The target was a STAS/SEC14 domain-containing protein from Cytophagales.

Target sequence: MILLEKSKGVLEYDESTPCVIGRFTGFMKSDEFRAFLLKGLEYCIQYKPEGKDIMWLADTRSHSVQQKEDTDWVATHWNPKALEAGIRYVAFIVPENVFGEMAVKNYMNQSTKYGGKTLHIGMFSTANQAKEWFKKEAKVEV

Starting nanobody binder, numbered sequentially along the chain: QVQLQESGGGLVQAGGSLRLSCAASGNISLFFFMGWYRQAPGKEREFVAAIILGVVKAYADSVKGRFTISRDNAKNTVYLQMNSLKPEDTAVYYCASHFLTYWGQGTQVTVSS

A model of the two together, with the target as the first chain:
């Protein structure tokens, strides 16, 4: 389901996962980039099931180069806000050649802490791989 | 234009250490992807290490445990710490960013017996 469509990005919801998908389709200025990510987080909060996780899935396969200040903002502002809102799973779809040249599987993940909470980060060559990862990894915490 | 500049190459004895640096020109982020690749004469370019999303680290099996990739966000620079160097590590080392769209010119690493 398309939630928002702009010339440089699209936000979609997949209830079967569940996830909100942010597709980057062109260069975004800092205000556009930050507004797009904040709107994506707003939809994640809106569609997050009670007591269950939702994934933020960033499709970066066509993403333009981003300024350092914007990626610093993600780390210092967006990620903490996502964790505060109960978001625990973030995935990225990247061009397949990233994995092929690395001679590794087309999947990587790591956990990062922000204020004692863990954000699980995964990287994949397809949306389906990210969704399968989320479905396997996400559980109601005991 | 984004330009990547490697530095820190040189001649070193087997068992020695070197630290390579990759700096981006301008204010372009190395956050999403930065990778180290190497090419020995007569061989294909091969993957060495990558740092992805500022946090996810991957290594080729041949360097795992000896090489460490790291990022200095303040300097917009990524490092490759190479320890326990072997003659087989002799190559030109390249950094690449933005999912392999941008490449540096390379820095020579030579490991003598």

All structures and outcomes are model predictions, untested by experiment.

The first candidate combined the binder substitutions Asn27→Ser and Ile52→Trp, and predicted binding stayed about where it was. In CDR1, Ser27 lost the hydrogen bonds to target Lys68 and Glu69. In CDR2, Trp52 kept contact with target Met123 but not Met102. Neither substitution was kept.

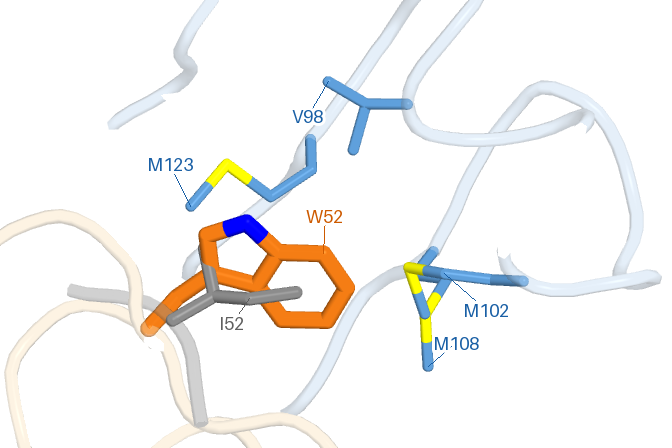
Ile52→Trp near target Val98, Met102, Met108 and Met123, with the old side chain gray, the new one orange and target residues blue. Each close-up shows one of several predicted models, with close polar atoms joined by dashes; a bond that most other predictions lack is treated as absent in the text.

Phe33→Tyr in CDR1 was predicted to leave the binder on par with the best design so far. Either ring rested against target Val98, and the added hydroxyl found no partner on the target.

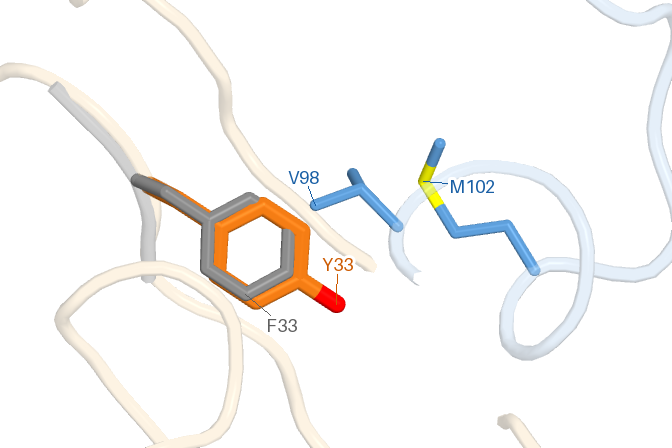
Phe33→Tyr beside target Val98 and Met102.

For Lys57→Arg in CDR2, computed binding was essentially unaltered. Lysine only grazed target Gln110 and arginine made no lasting contact, suggesting a peripheral position.

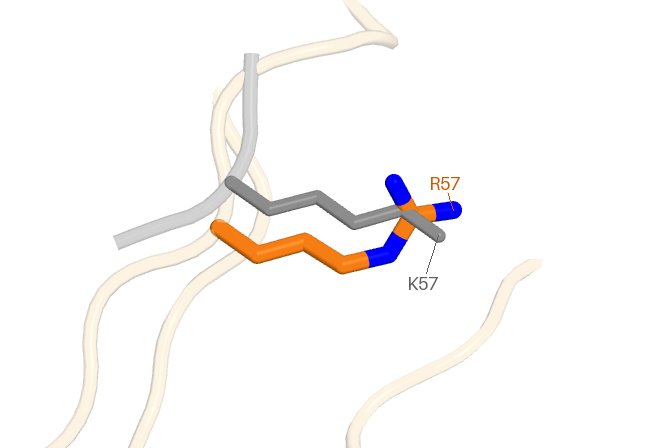
Lys57→Arg, with no target residue near enough to draw.

Phe32→Gln with Leu53→Met made the binder bind no differently in the model. Gln32 left target Thr71 and hydrogen-bonded to the His63 backbone, while Met53 reached beyond target Phe92 to Thr71 and Val74. The binder shifted and lost backbone hydrogen bonds to target Gln66 and Lys68, so gains and losses may have cancelled.

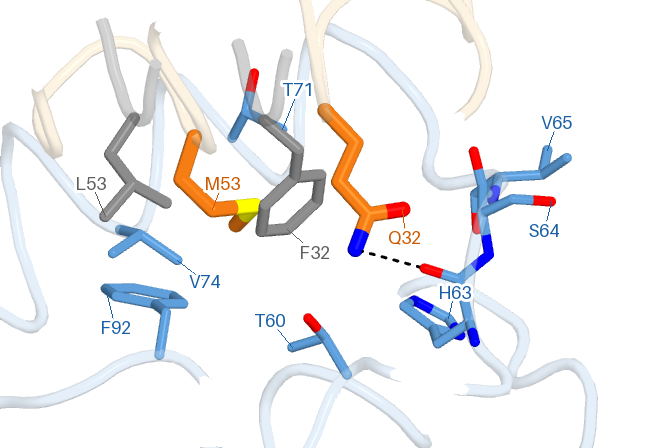
Phe32→Gln and Leu53→Met among target His63, Ser64, Thr71, Val74 and Phe92.

With Phe32→Val and the CDR2 substitution Ala50→Ser, predicted binding became far worse. Phe32 had lain against target His63 and Thr71, and Ala50 had skimmed target Met102. The candidate could not be placed reliably, so no new contacts were available to explain the loss.

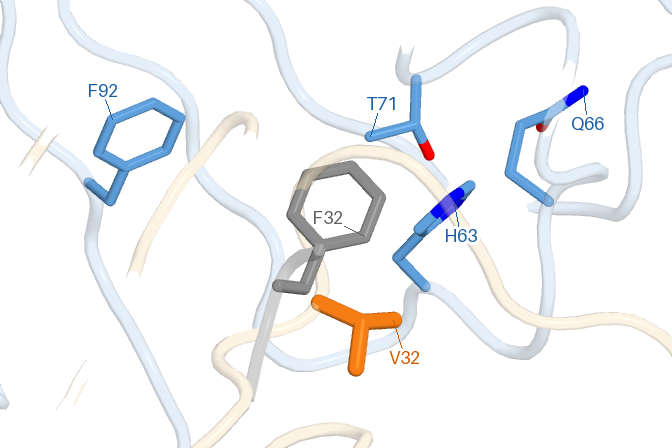
Phe32→Val near target His63, Gln66, Thr71 and Phe92.

Phe33→Leu with the CDR3 substitution Leu100→Ile was expected to make an inferior binder. Leu33 added target Val94 to its Val98 contact, and Ile100 moved from target Glu101 to Asn97. The binder shifted, drawing Ser29 and Phe32 off target Thr71, but neither substitution could be singled out.

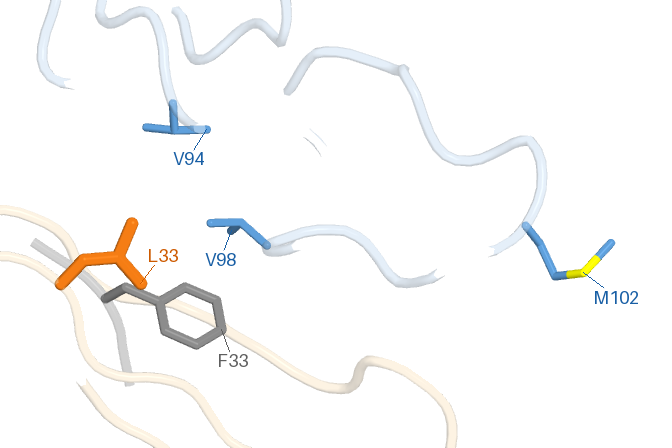
Phe33→Leu beside target Val94, Val98 and Met102.

Computed binding for Ser29→Met with Ile52→Val was about the same. Met29 traded hydrogen bonds with target Gln66 and Thr71 for contact with Val65, and Val52 exchanged target Met102 for Phe92. In the shifted pose, binder Leu30 took over the Gln66 backbone bond, which may have compensated.

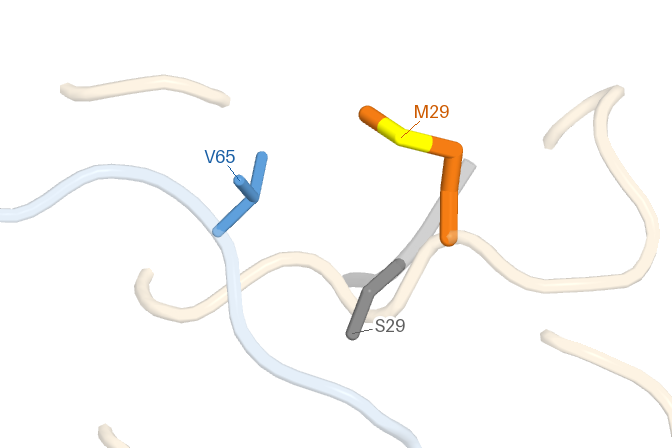
Ser29→Met beside target Val65, with the old binder overlaid on the new pose.

Val56→Ile with Phe99→Tyr made the binder bind better in the model, and both were carried forward. In CDR2, Ile56 stayed on target Met108 but lost a backbone hydrogen bond to Gln110. In CDR3, Tyr99 kept the ring contacts with target Val94, Pro95 and Val98 and added a hydrogen bond to Thr60. A hydroxyl finding a polar partner beside a nonpolar patch was a plausible benefit, although it was not tested alone.

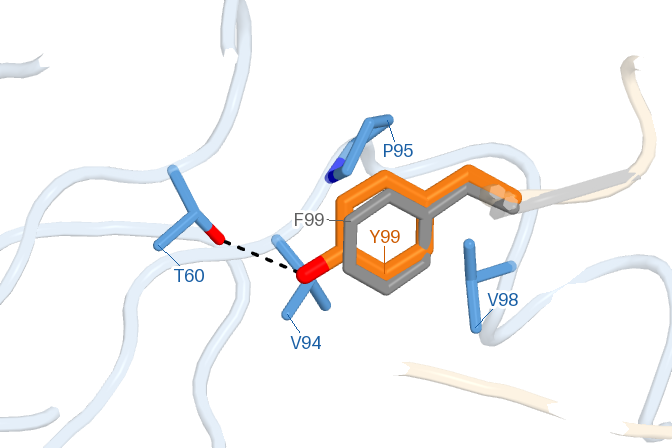
Phe99→Tyr among target Thr60, Val94, Pro95 and Val98.

With Leu53→Arg, predicted binding fell sharply. Arginine still lay against target Phe92, but binder Tyr99 lost its packing against target Thr60 and binder Tyr102 left target Val65. Placing a charge on this hydrophobic surface was probably costly.

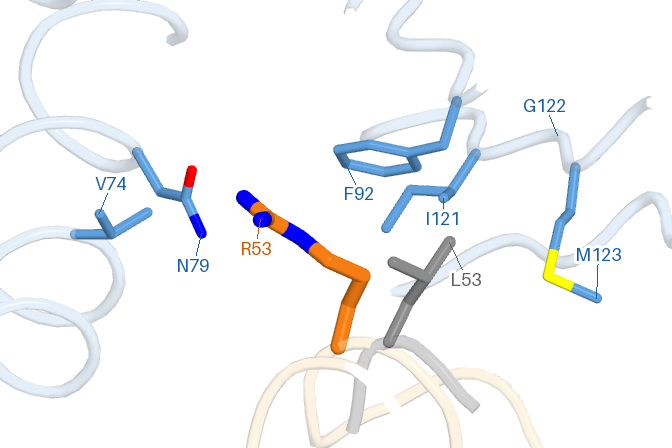
Leu53→Arg near target Val74, Phe92, Ile121 and Met123.

Phe31→Asn with Leu53→Met presumably left binding level with the best design so far. In CDR1, Asn31 touched target Lys68 instead of Thr71, while uncharged Met53 again spanned target Thr71, Val74 and Phe92. The binder shifted and lost CDR1 hydrogen bonds, perhaps offset by a new one from framework Tyr37 to the target Val98 backbone.

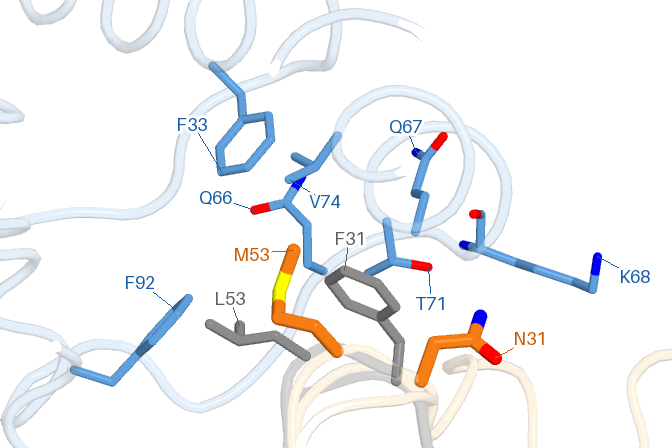
Leu53→Met and Phe31→Asn near target Lys68, Thr71, Val74 and Phe92, with the old binder overlaid on the new pose.

The calculation for Phe31→Leu with Leu100→Ser showed little change in binding. Leu31 largely withdrew from target Thr71, and Ser100 left target Glu101 and only brushed Asn97. As the binder moved, its Phe32 settled against target Thr60, Ser64 and Val65, possibly making up the difference.

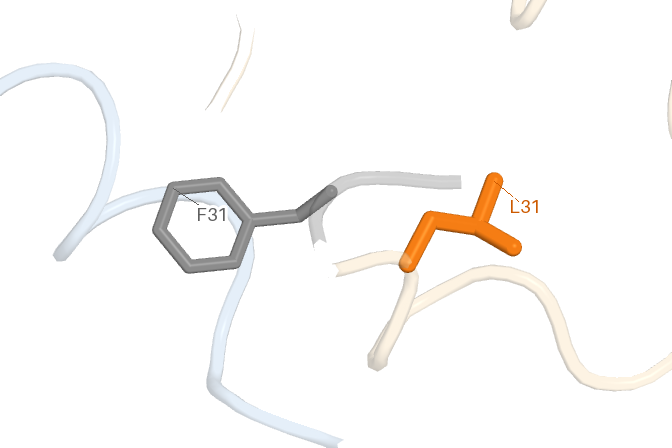
Phe31→Leu, with the old binder overlaid on the new pose and no target residue close enough to draw.

Phe31→Lys made the binder bind worse in the model. Lys31 gave up the packing against target Thr71 and formed a backbone hydrogen bond with Gln66. The binder shifted much as in the Asn31 and Leu31 candidates, so the contacts did not explain the poorer result.

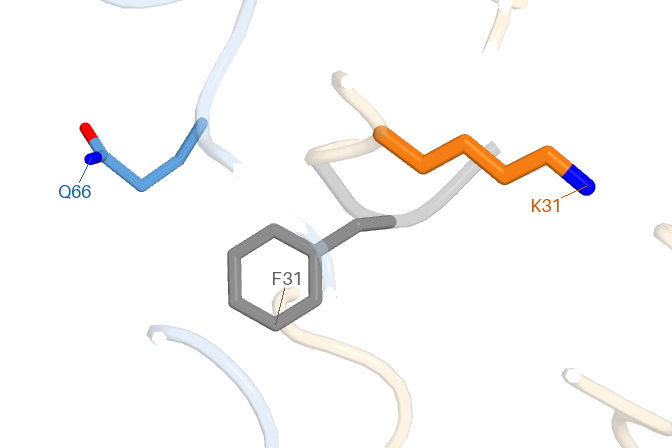
Phe31→Lys beside target Gln66, with the old binder overlaid on the new pose.

With Ala58→Pro and Tyr99→Arg, predicted binding dropped steeply, and no dependable pose emerged. Ala58 in CDR2 had rested on target Met108, and Tyr99 on the patch around target Pro95. Proline could have distorted the strand, or arginine could have suited that nonpolar patch poorly.

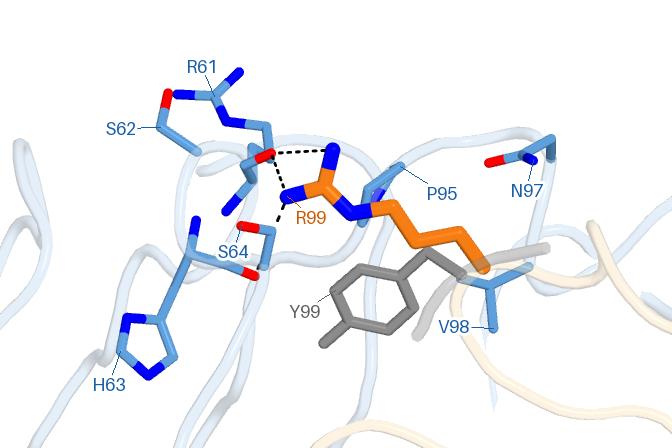
Tyr99→Arg near target His63, Pro95, Asn97 and Val98.

Ile52→Phe was predicted to make a superior binder and was retained. The ring left target Met102, kept Met123 and gained Phe92 and Val94, while binder Ile56 reached target Ile121. Phenylalanine apparently fitted this hydrophobic surface better than the smaller valine or bulkier tryptophan, although those had been tried alongside other substitutions.

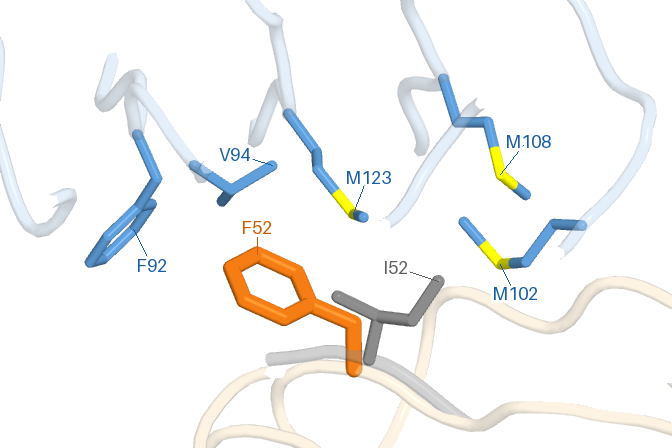
Ile52→Phe among target Phe92, Val94, Met102, Met108 and Met123.

For Ala58→Gly with Thr101→Glu, computed binding was much weaker. Without a methyl group, position 58 nearly lost target Met108, while CDR3 position 101 had no stable target contact before or after. The binder shifted, breaking CDR1 hydrogen bonds to target Gln66, Lys68 and Glu69.

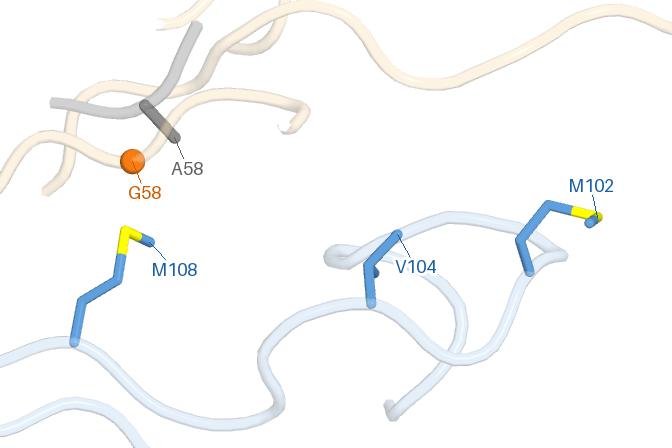
Ala58→Gly near target Met102, Val104 and Met108.

Phe31→Tyr with Ala58→Gly made the binder bind far worse in the model. Tyr31 preserved the contact with target Thr71, but Gly58 again slackened against target Met108 and the same CDR1 hydrogen bonds disappeared. The repetition pointed toward glycine, perhaps through lost packing or added backbone flexibility.

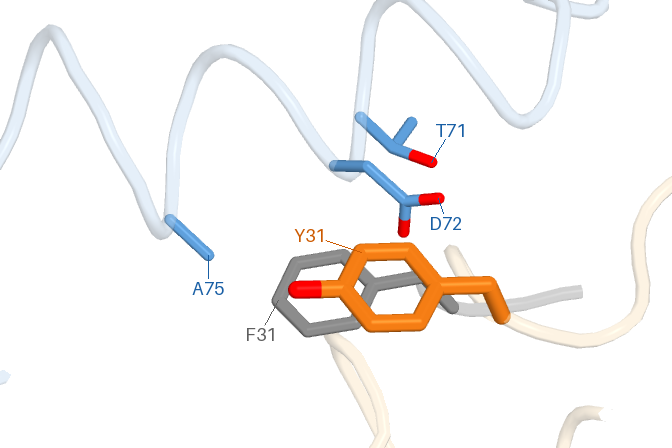
Phe31→Tyr beside target Thr71, Asp72 and Ala75.

With Phe32→Leu and Leu53→Val, predicted binding improved, and both were kept. Phe32 by then only grazed target Thr60 and Phe92, whereas Leu32 fitted against His63 and Phe92. Val53 maintained its contact with target Phe92, and binder Ile56 gained target Gly122. The smaller hydrophobic pair may have seated better around Phe92, although their contributions were not separated.

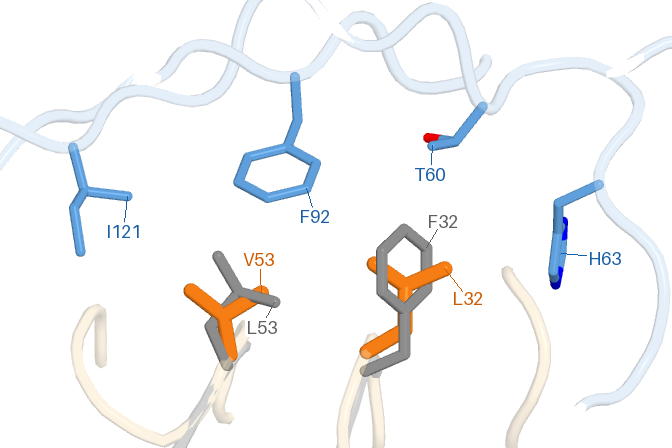
Phe32→Leu and Leu53→Val near target Thr60, His63, Phe92 and Ile121.

Ala58→Gly with His98→Gly was expected to leave the binder inferior to the best design so far. Gly58 again loosened its hold on target Met108, and Gly98 in CDR3 gave up the histidine's packing against target His63 and Val65. The salt bridge from framework Arg45 to target Glu101 also vanished. Removing both side chains probably left the interface underfilled.

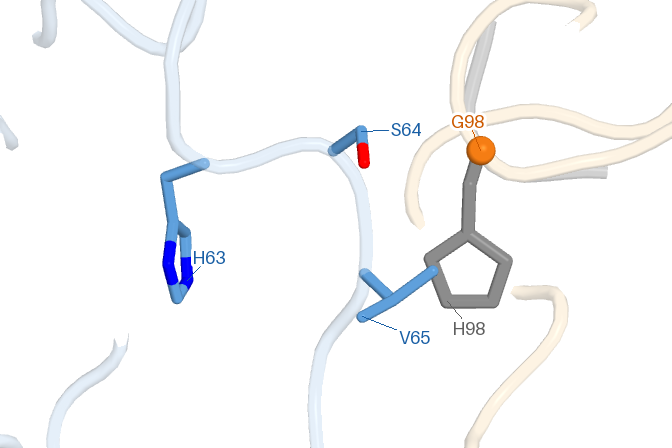
His98→Gly beside target His63, Ser64 and Val65.

The best design overall carried Phe32→Leu, Ile52→Phe, Leu53→Val, Val56→Ile and Phe99→Tyr. It was predicted to bind far better than the starting design, with a confidently modelled interface.

Final sequence: QVQLQESGGGLVQAGGSLRLSCAASGNISLFLFMGWYRQAPGKEREFVAAIFVGVIKAYADSVKGRFTISRDNAKNTVYLQMNSLKPEDTAVYYCASHYLTYWGQGTQVTVSS

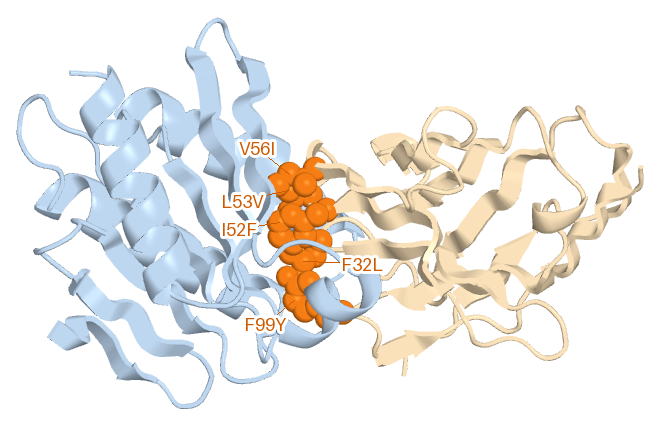
The final complex, with the target pale blue, the binder pale orange and side chains that differ from the start as orange spheres.

The predictions favored hydrophobic coverage of target Phe92, Val94, Met108 and Met123, supplied by phenylalanine at binder position 52, aliphatic residues at 32, 53 and 56, and alanine at 58. Tyrosine suited binder position 99, covering target Val94, Pro95 and Val98 while hydrogen-bonding to Thr60. Binder Phe33 and His98 flanked this core, and Arg45 paired with target Glu101. Binder Asn27 and Ser29 provided hydrogen bonds along target Gln66 to Thr71, although several candidates lost these without a net penalty.

The predictions disfavored arginine at binder position 53 and lysine at 31, each tested alone. Every candidate that replaced Ala58 also fared worse, as did those with Val32, Leu33, Gly98 or Arg99, but each included another substitution, so these were less certain things to avoid.